# Mutations in an antibody Fv designed against UPF0235 protein W02_18180

The target is UPF0235 protein W02_18180 from unclassified Nitrospira.

Target sequence: MNHDMIVETEDGAVLRVQVQPRGSRTECVGRQGDALKIRTVSPPVDGMANEELIRFLASALTVPRAAVTIQSGSQSRQKRVKIRGVTAQYIAGRLIPKEREP

Starting Fv, numbered sequentially along each chain: VH: QVQLVQSGAEVKKPGASVKVSCKASGYTFTVPTFHWVRQAPGQGLEWMGEIFLNIDKKNYNEKFNTRVTMTRDTSTSTVYMELSSLRSEDTAVYYCVLAFFDDDDELISYWGQGTTVTVSS VL: DIQLTQSPSFLSASVGDRVTITCSASTSRSFIEWYQQKPGKAPKLLIYTTDKLQSGVPSRFSGSGSGTEFTLTISSLQPEDFATYYCHQLYEGSTTFGQGTKLEIK

Here is the predicted structure of the unmutated complex.
């Protein structure tokens, strides 16, 4: 299954992320365009923000950090993040809001 | 060390509801994900759903989707599972479970002590 | 939904035996977990990510497999290994457990 934010690959999936730095806590904010908006606490030092993002995604998806890599956009707020060993459906179920009526 | 402490045993009549709490302490990771798993007497483990403490997301097993509600209180690090329209088949031990990969990429799985819910006429 | 079917459902073996429990998934799985549960206790994680041993678990336990077929092996059964064993998967939209394999000592 593919979302506009998630593309499945042979060994995992790639998630589009929009990073919002300088938050009070690390959290998934929701959808922004074709990306998942994730707020980070780290200062705008690329290495620190990327490590925070990797730890957050690994925790939220219950995968080892080694399974999470930034495929592109390491110096950009718009990133493509590869997660090995999971499907697009799994990522969507854990991180992407379902369109659900009250 | 991480501890999950659940609320006490409940005895309910068919048609009633039950709300089980699970208070977590001793963790420092960014996104704690909690699961609820139940086990009827003499039966296997059955996953009911998951709730995140720090993300506005919940996923329920379709079997329970119309009867289960999971909520959280981040200020007390407590998650709740409420099951409505109880039937005798809902008699079980209900576990909260916390699972995550640690700094060495080892999967850590903590289980609460379990809460026995008995549904009888 | 994903179904995990364990084989055998029930197993009787002697101390010292090599024991193998199989978990078959209805669709291909990247990883599974194995849990041990003793009567009156919560389950305990033994194996994660198919073949990695949880810290503190004796080395006589091992896991293997890929695709739709996975195994848990106890190389030399000990009296304390009398328990029910469950396979489990985390990485699909609906998390599931196998039905369990009850291991009794002859």
């Amino acid at each position: 299954m593919n979302h506009d934010m998630i593309v499945e690959t042979e060994d995992g999936a790639v998630l589009r992320v929009q990073v919002q730095p300088r938050g009070s806590r690390t959290e998934c904010v929701g959808r922004q365009g074709d990306a998942l908006k994730i707020r980070t606490v780290s200062p705008p030092v690329d290495g620190m923000a990327n490590e925070e993002l990797i730890r957050f995604l690994a925790s939220a998806l219950t995968v080892p950090r080694a399974a999470v890599t930034i495929q592109s956009g390491s110096q950009s707020r718009q990133k493509r993040v590869k997660i090995r060993g999971v499907t697009a459906q799994y990522i969507a179920g854990r991180l992407i809001p379902k369109e659900r009526e009250p | 060390q991480v501890q999950l402490v659940q609320s006490g045993a409940e005895v309910k009549k068919p048609g009633a509801s039950v709300k089980v709490s699970c208070k977590a302490s001793g963790y420092t990771f960014t996104v704690p994900t909690f699961h609820w798993v139940r086990q009827a007497p003499g039966q296997g483990l059955e996953w009911m759903g998951e709730i995140f403490l720090n993300i506005d997301k919940k996923n329920y097993n379709e079997k329970f989707n119309t009867r289960v509600t999971m909520t959280r209180d981040t200020s007390t690090s407590t998650v709740y599972m409420e099951l409505s329209s109880l039937r005798s088949e809902d008699t079980a031990v209900y576990y909260c479970v916390l699972a995550f990969f640690d700094d060495d990429d080892e999967l850590i799985s903590y289980w609460g002590q379990g809460t026995t819910v008995t549904v009888s006429s | 939904d994903i179904q995990l079917t364990q084989s055998p459902s029930f197993l009787s073996a002697s101390v010292g035996d090599r024991v193998t429990i199989t978990c078959s998934a209805s669709t291909s799985r990247s990883f599974i977990e194995w849990y041990q549960q003793k009567p009156g206790k919560a389950p305990k994680l033994l194996i994660y990510t198919t073949d990695k041993l949880q810290s503190g678990v004796p080395s006589r336990f091992s896991g293997s497999g890929s695709g739709t077929e996975f195994t848990l092996t106890i190389s030399s059964l000990q009296p304390e290994d009398f328990a029910t064993y469950y396979c489990h998967q985390l990485y699909e939209g609906s998390t599931t457990f196998g039905q369990g394999t009850k291991l009794e000592i002859k």

All structures and binding effects described here are computed, not measured.

Variant 1. Heavy-chain phenylalanine 52 to lysine and phenylalanine 101 to leucine accompany light-chain glutamate 92 to leucine. Phe52 rests against target Arg94, Phe101 covers target Thr62, Val63 and Pro64, and Glu92 grazes target Thr87, Gln89 and Tyr90. As a result of these mutations, much predicted affinity is lost relative to the starting design, which serves as the reference. No reliable bound arrangement emerges; removing either aromatic ring may be responsible.

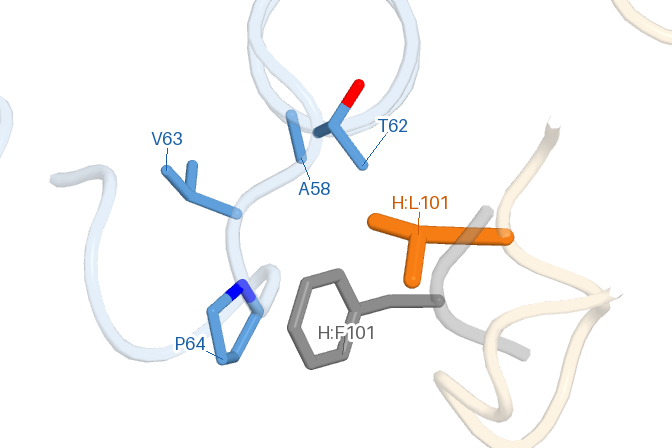
Heavy-chain phenylalanine 101 (gray) to leucine (orange), with target Ala58, Thr62, Val63 and Pro64 (blue). These views use one predicted model apiece and draw its polar contacts as dashes; the description keeps to bonds found in a majority of the models.

Variant 2. Heavy-chain asparagine 54 to lysine, phenylalanine 101 to methionine and aspartate 102 to proline join light-chain tyrosine 91 to isoleucine. Asn54 and Asp102 are peripheral, while Tyr91 hydrogen-bonds to the target's Thr62 backbone and contacts its Val63, Val86 and Tyr90. The predicted binding outcome, against the reference, is a large loss. The complex cannot be modelled reliably, possibly because both Phe101 and Tyr91 are gone.

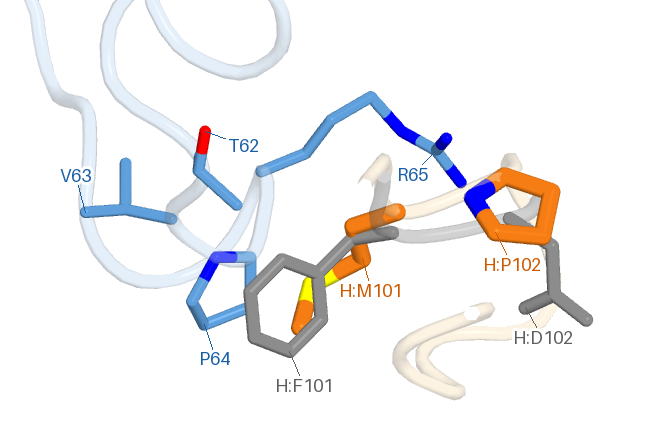
Heavy-chain phenylalanine 101 to methionine and aspartate 102 to proline, overlaid on the reference pose beside target Thr62 through Arg65.

Variant 3. The mutations are heavy-chain valine 31 to aspartate and aspartate 105 to glutamate, with light-chain tyrosine 91 to methionine and glutamate 92 to proline. Val31 lies against target Phe56, Ser59 and Ala60, and Asp105 hydrogen-bonds to the backbone of target Arg65 and Ala66. This variant is predicted to engage the target far less tightly than the reference does. Pro92 adds packing, but Met91 lacks the bond to target Thr62, and neither Glu105 nor heavy-chain Asp103 still bonds to target Arg65. These losses, and a charge beside nonpolar target Phe56, may all contribute.

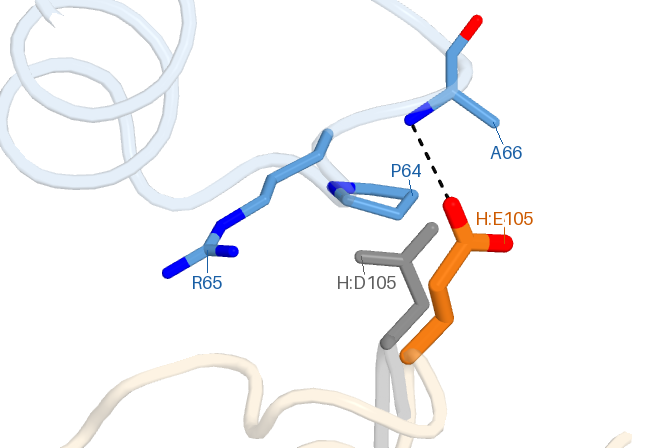
Heavy-chain aspartate 105 to glutamate, with target Pro64, Arg65 and Ala66.

Variant 4. Heavy-chain asparagine 59 to serine and phenylalanine 101 to threonine come with light-chain serine 30 to leucine. Asn59 hydrogen-bonds to the backbone of target Gly93, and Ser30 touches target Gly85. Introduced into this binder, the mutations are a large setback for predicted binding. No dependable pose results; threonine may be too small to replace the ring.

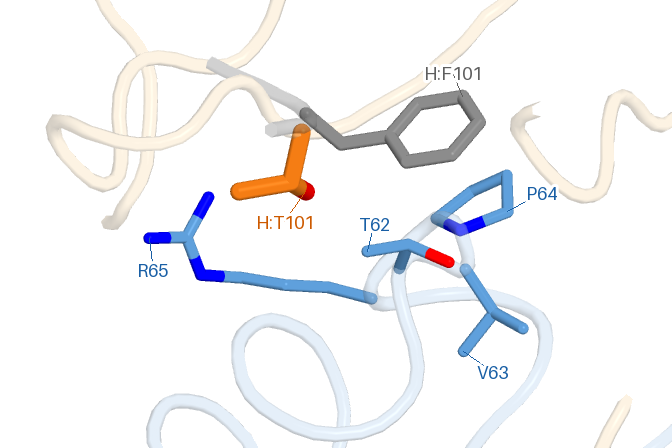
Heavy-chain phenylalanine 101 to threonine, with target Thr62 through Arg65.

Variant 5. Heavy-chain aspartate 102 to asparagine and aspartate 104 to glycine accompany light-chain glutamate 92 to serine. Both aspartates only brush target Arg65, and Glu92 is similarly marginal. With these mutations, predicted affinity is lost. Asn102 gains a backbone hydrogen bond to target Arg65 and little else changes, so the contacts do not explain the decline.

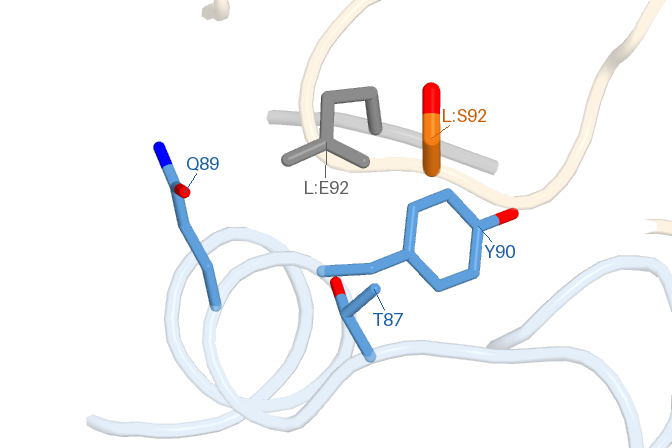
Light-chain glutamate 92 to serine, with target Thr87, Gln89 and Tyr90.

Variant 6. Heavy-chain phenylalanine 101 to isoleucine, alone, replaces the CDR-H3 ring over target Thr62, Val63 and Pro64. Compared with the reference, the computed binding outcome is a large loss. No credible bound pose remains. Hydrophobicity is apparently insufficient here, and a flat ring probably fits this surface better than a branched chain.

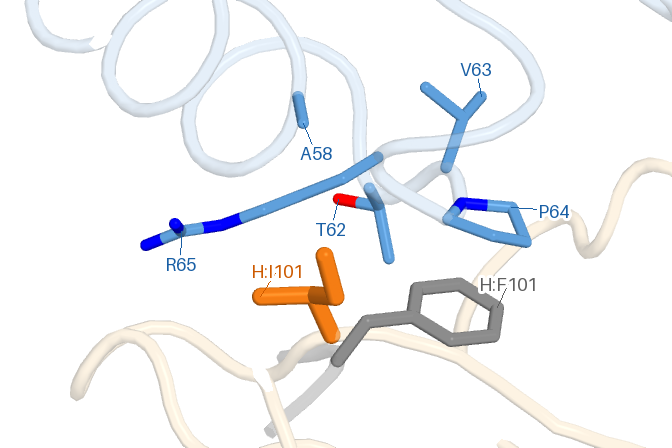
Heavy-chain phenylalanine 101 to isoleucine, with target Ala58 and Thr62 through Arg65.

Variant 7. Heavy-chain phenylalanine 100 to leucine and phenylalanine 101 to leucine join light-chain glutamate 92 to aspartate. Unlike its closely packed neighbor, Phe100 merely skims target Thr62. The resulting binder is expected to engage the target much less tightly than the reference. Its placement is uncertain, as with every earlier removal of Phe101.

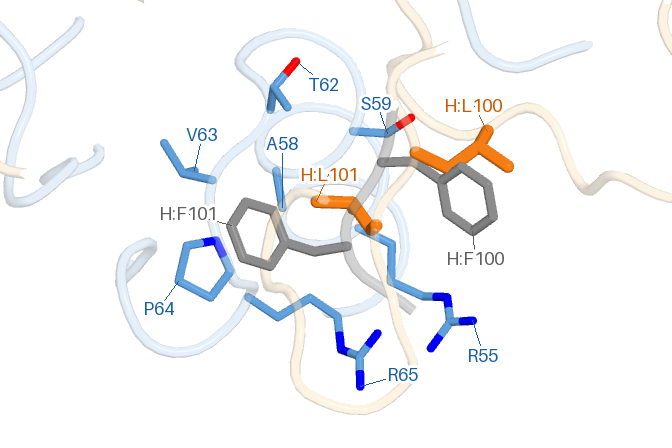
Heavy-chain phenylalanines 100 and 101 to leucine, overlaid on the reference pose near target Ser59 and Thr62 through Arg65.

Variant 8. Heavy-chain lysine 57 to asparagine alters a CDR-H2 residue that leans on target Arg94 and hydrogen-bonds to the backbone of target Ile96. In this binder, the mutation is an improvement for predicted binding. Asn57 bonds to the target backbone at both Gly93 and Ile96, and heavy-chain Asn59 gains a bond to target Lys98. A short neutral amide likely suits this basic stretch better than another positive charge. This variant becomes the reference.

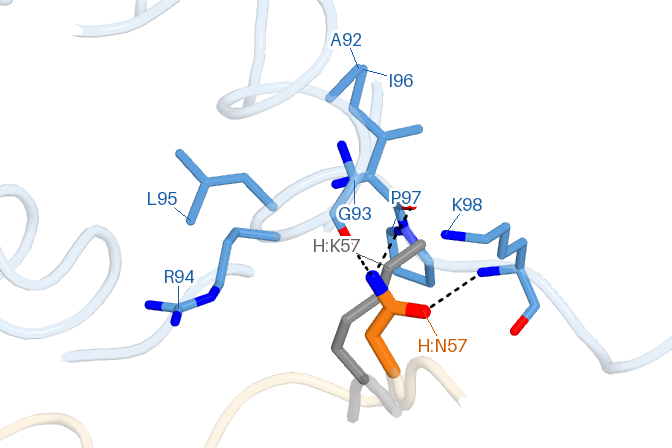
Heavy-chain lysine 57 to asparagine, with target Ala92 through Lys98.

Variant 9. The heavy chain receives threonine 30 to tryptophan, histidine 35 to glutamate, phenylalanine 100 to tyrosine and phenylalanine 101 to threonine. The first three original residues lightly touch target Ser59, Arg94 and Thr62, respectively. As a result of the mutations, modelled affinity falls sharply. Trp30 packs against target Phe56 and Ala60, but heavy-chain Val31 loses them. Thr101 forms hydrogen bonds yet no longer covers target Thr62 or Pro64, suggesting that polar contacts cannot replace the ring.

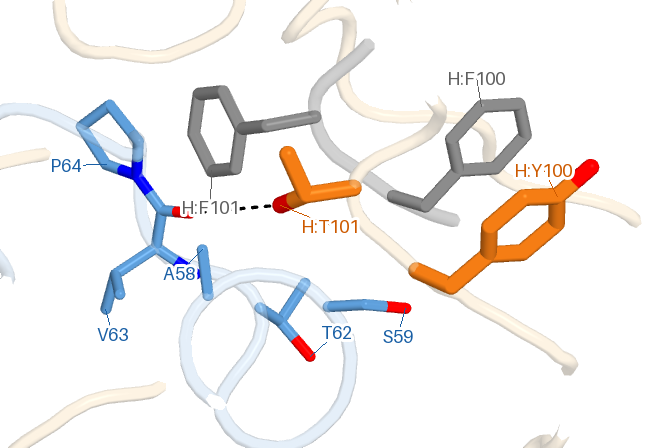
Heavy-chain phenylalanine 101 to threonine and phenylalanine 100 to tyrosine, with target Ser59 and Thr62 through Pro64.

Variant 10. Light-chain leucine 90 to arginine changes a CDR-L3 residue resting on target Thr62. The predicted binding outcome, relative to the reference, is a wash. Arg90 keeps that contact, perhaps through its aliphatic stem. The reference retains leucine.

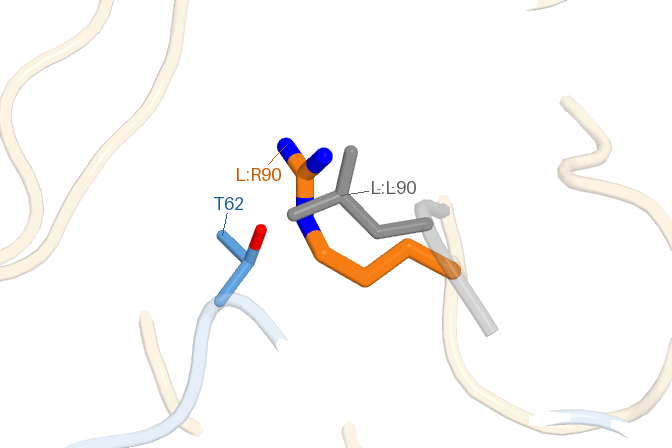
Light-chain leucine 90 to arginine, with target Thr62.

Variant 11. Heavy-chain aspartate 56 to asparagine neutralizes a residue that just reaches target Pro97. The binder bearing it is predicted to engage the target about as tightly as the reference. Asn56 only grazes target Glu101, so the charge seems unimportant in this background. Asp56 stays.

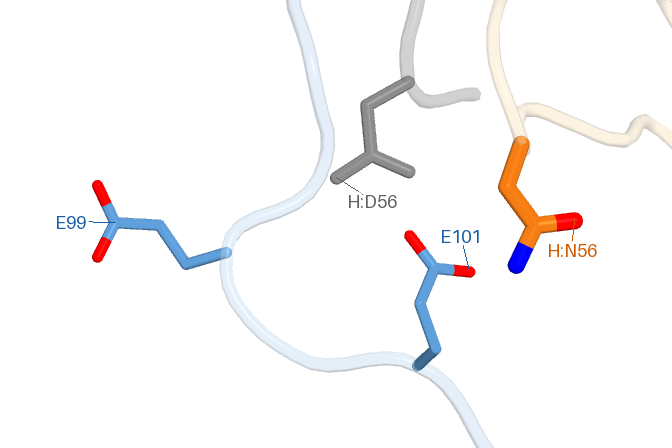
Heavy-chain aspartate 56 to asparagine, with target Glu99 and Glu101.

Variant 12. The heavy-chain mutations are phenylalanine 52 to arginine, lysine 58 to phenylalanine, asparagine 59 to aspartate and leucine 107 to alanine. Phe52 contacts target Arg94, Asn59 bonds to target Gly93 and Lys98, and the others are peripheral. Introduced together, they are a major setback for computed binding. Asp59 trades those bonds for a salt bridge to target Arg94, and Phe58 meets target Arg100. However, Arg52 places a positive charge beside target Arg94, and repulsion may outweigh the new contacts.

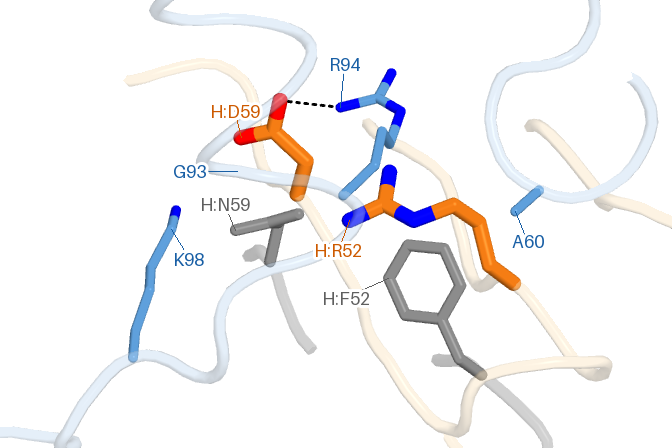
Heavy-chain asparagine 59 to aspartate and phenylalanine 52 to arginine, with target Ala60, Gly93, Arg94 and Lys98.

Variant 13. Heavy-chain threonine 33 to leucine and phenylalanine 101 to tyrosine accompany light-chain tyrosine 91 to glutamine. Thr33 brushes target Ser59, Ala60 and Arg94, while both aromatic residues contact target Thr62 and Val63. As a result of these mutations, predicted affinity is gained. Leu33 packs against target Arg94, Tyr101 preserves the ring contacts, and Gln91 keeps the bond to the target Thr62 backbone with less packing. Heavy-chain Phe52 gains target Ala60, although heavy-chain Asn57 releases target Ile96. Fuller packing around Arg94 is a plausible cause, but no mutation is isolated. All three enter the reference.

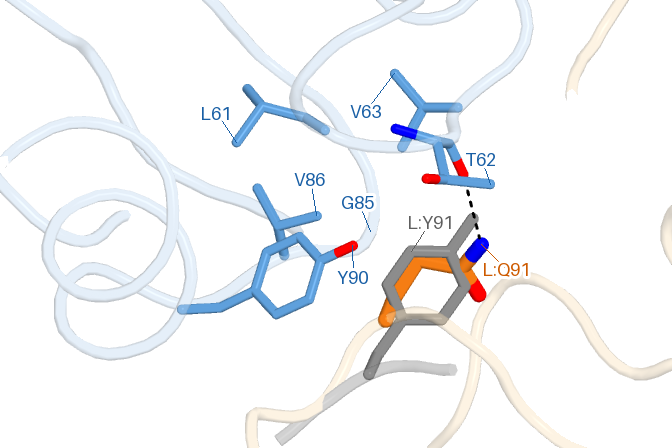
Light-chain tyrosine 91 to glutamine, with target Thr62, Val63, Gly85, Val86 and Tyr90.

Variant 14. Heavy-chain tyrosine 101 to serine and aspartate 103 to alanine join light-chain serine 30 to aspartate. Tyr101 covers target Thr62 through Pro64, Asp103 forms a salt bridge with target Arg55 and a backbone bond to target Arg65, and Ser30 now only skims target Gly85. The modelled binding outcome against the reference is a large loss. The Fv adopts a different pose, with Asp30 near the like-charged target Glu51. Losing both ring and salt bridge probably unseats CDR-H3.

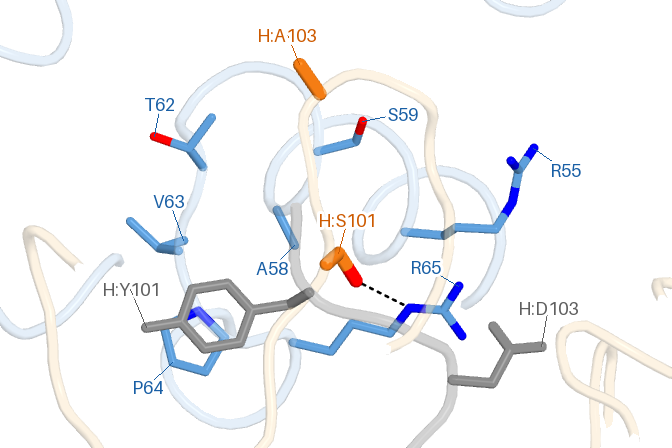
Heavy-chain tyrosine 101 to serine and aspartate 103 to alanine, with target Arg55, Ser59 and Thr62 through Arg65.

Variant 15. Heavy-chain phenylalanine 29 to isoleucine comes with light-chain phenylalanine 31 to tryptophan, leucine 90 to arginine and glycine 93 to leucine. Phe29 has no stable target contact, Phe31 lies on target Pro64 and Gly85, Leu90 contacts target Thr62 and Tyr90, and Gly93 grazes that tyrosine. This variant is predicted to engage the target more tightly than the reference does. Trp31 adds target Val63, Leu93 packs against target Tyr90 and Arg94, and Arg90 bonds to the target Thr62 backbone. Heavy-chain Asp103 gains a salt bridge to target Arg65. Since Arg90 alone is neutral in variant 10, the larger nonpolar side chains may matter more, though the backgrounds differ. All four mutations carry forward.

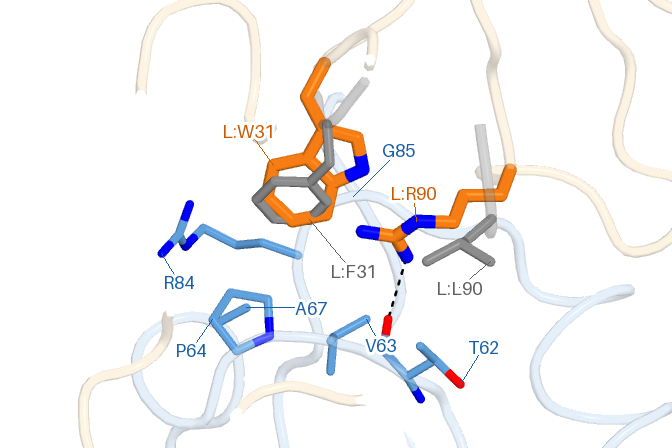
Light-chain phenylalanine 31 to tryptophan and leucine 90 to arginine, with target Thr62, Val63, Pro64 and Gly85.

Variant 16. Heavy-chain lysine 58 to serine, asparagine 59 to histidine and tyrosine 101 to leucine accompany light-chain leucine 93 to methionine. Lys58 and Asn59 hydrogen-bond to target Lys98, while Tyr101 and Leu93 reach target Pro64 and Arg94, respectively. Introduced into this binder, the set is a severe setback for predicted binding. All of those contacts disappear, and the missing ring is again a likely contributor.

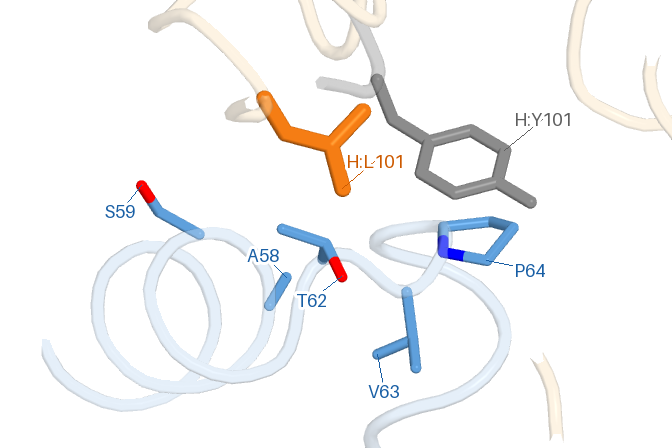
Heavy-chain tyrosine 101 to leucine, with target Ser59 and Thr62 through Pro64.

Variant 17. Heavy-chain aspartate 104 to glycine removes a side chain in glancing contact with target Arg65. As a result, predicted affinity is neither appreciably gained nor lost. Gly104 makes no persistent target contact, suggesting that this position contributes little. The mutation is not kept.

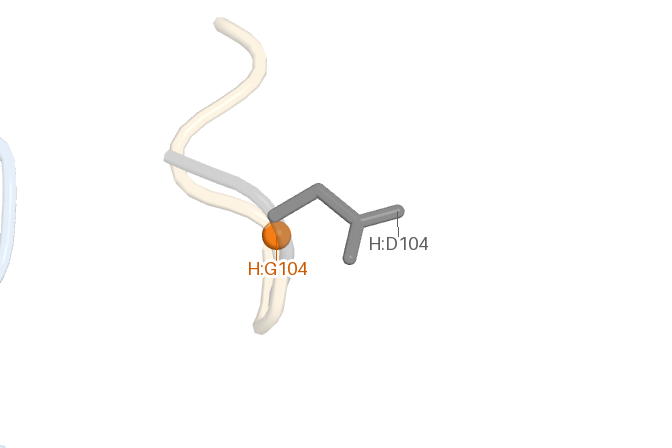
Heavy-chain aspartate 104 to glycine, with no target residue near enough to show.

Variant 15 is the best design overall, with a confidently modelled interface and far better predicted binding than the start. It carries heavy-chain Ile29, Leu33, Asn57 and Tyr101, and light-chain Trp31, Arg90, Gln91 and Leu93.

Final sequence: VH: QVQLVQSGAEVKKPGASVKVSCKASGYTITVPLFHWVRQAPGQGLEWMGEIFLNIDNKNYNEKFNTRVTMTRDTSTSTVYMELSSLRSEDTAVYYCVLAFYDDDDELISYWGQGTTVTVSS VL: DIQLTQSPSFLSASVGDRVTITCSASTSRSWIEWYQQKPGKAPKLLIYTTDKLQSGVPSRFSGSGSGTEFTLTISSLQPEDFATYYCHQRQELSTTFGQGTKLEIK

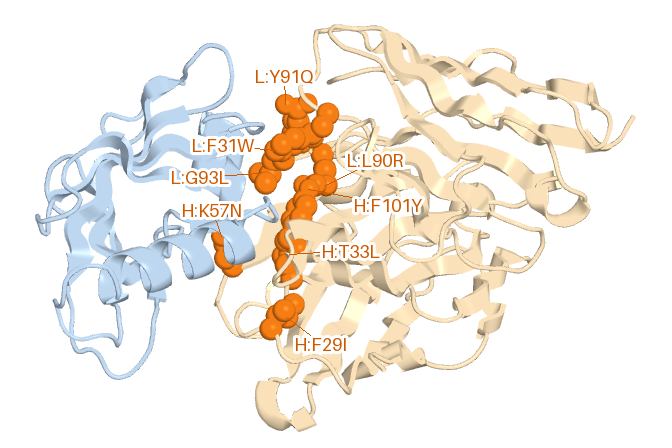
The final complex, with the target pale blue, the binder pale orange and side chains that differ from the start as orange spheres.

The predictions most consistently favor phenylalanine or tyrosine at heavy-chain 101, over target Thr62 through Pro64. Nearby, the favored design has a large aromatic at light-chain 31, aspartates at heavy-chain 103 and 105 engaging target Arg65, and polar residues at light-chain 90 and 91 bonding to the target backbone at Thr62 and Gly85. A small nonpolar residue at heavy-chain 31 meets target Phe56 and Ala60.

Around target Arg94, the predictions favor a salt bridge from heavy-chain Glu50 and nonpolar packing from heavy-chain Leu33 and Phe52 and light-chain Leu93. Neutral amides at heavy-chain 57 and 59 suit the adjacent target backbone and Lys98. The predictions disfavor positive charge at heavy-chain 57 and probably 52, and above all an aliphatic or small polar residue at heavy-chain 101.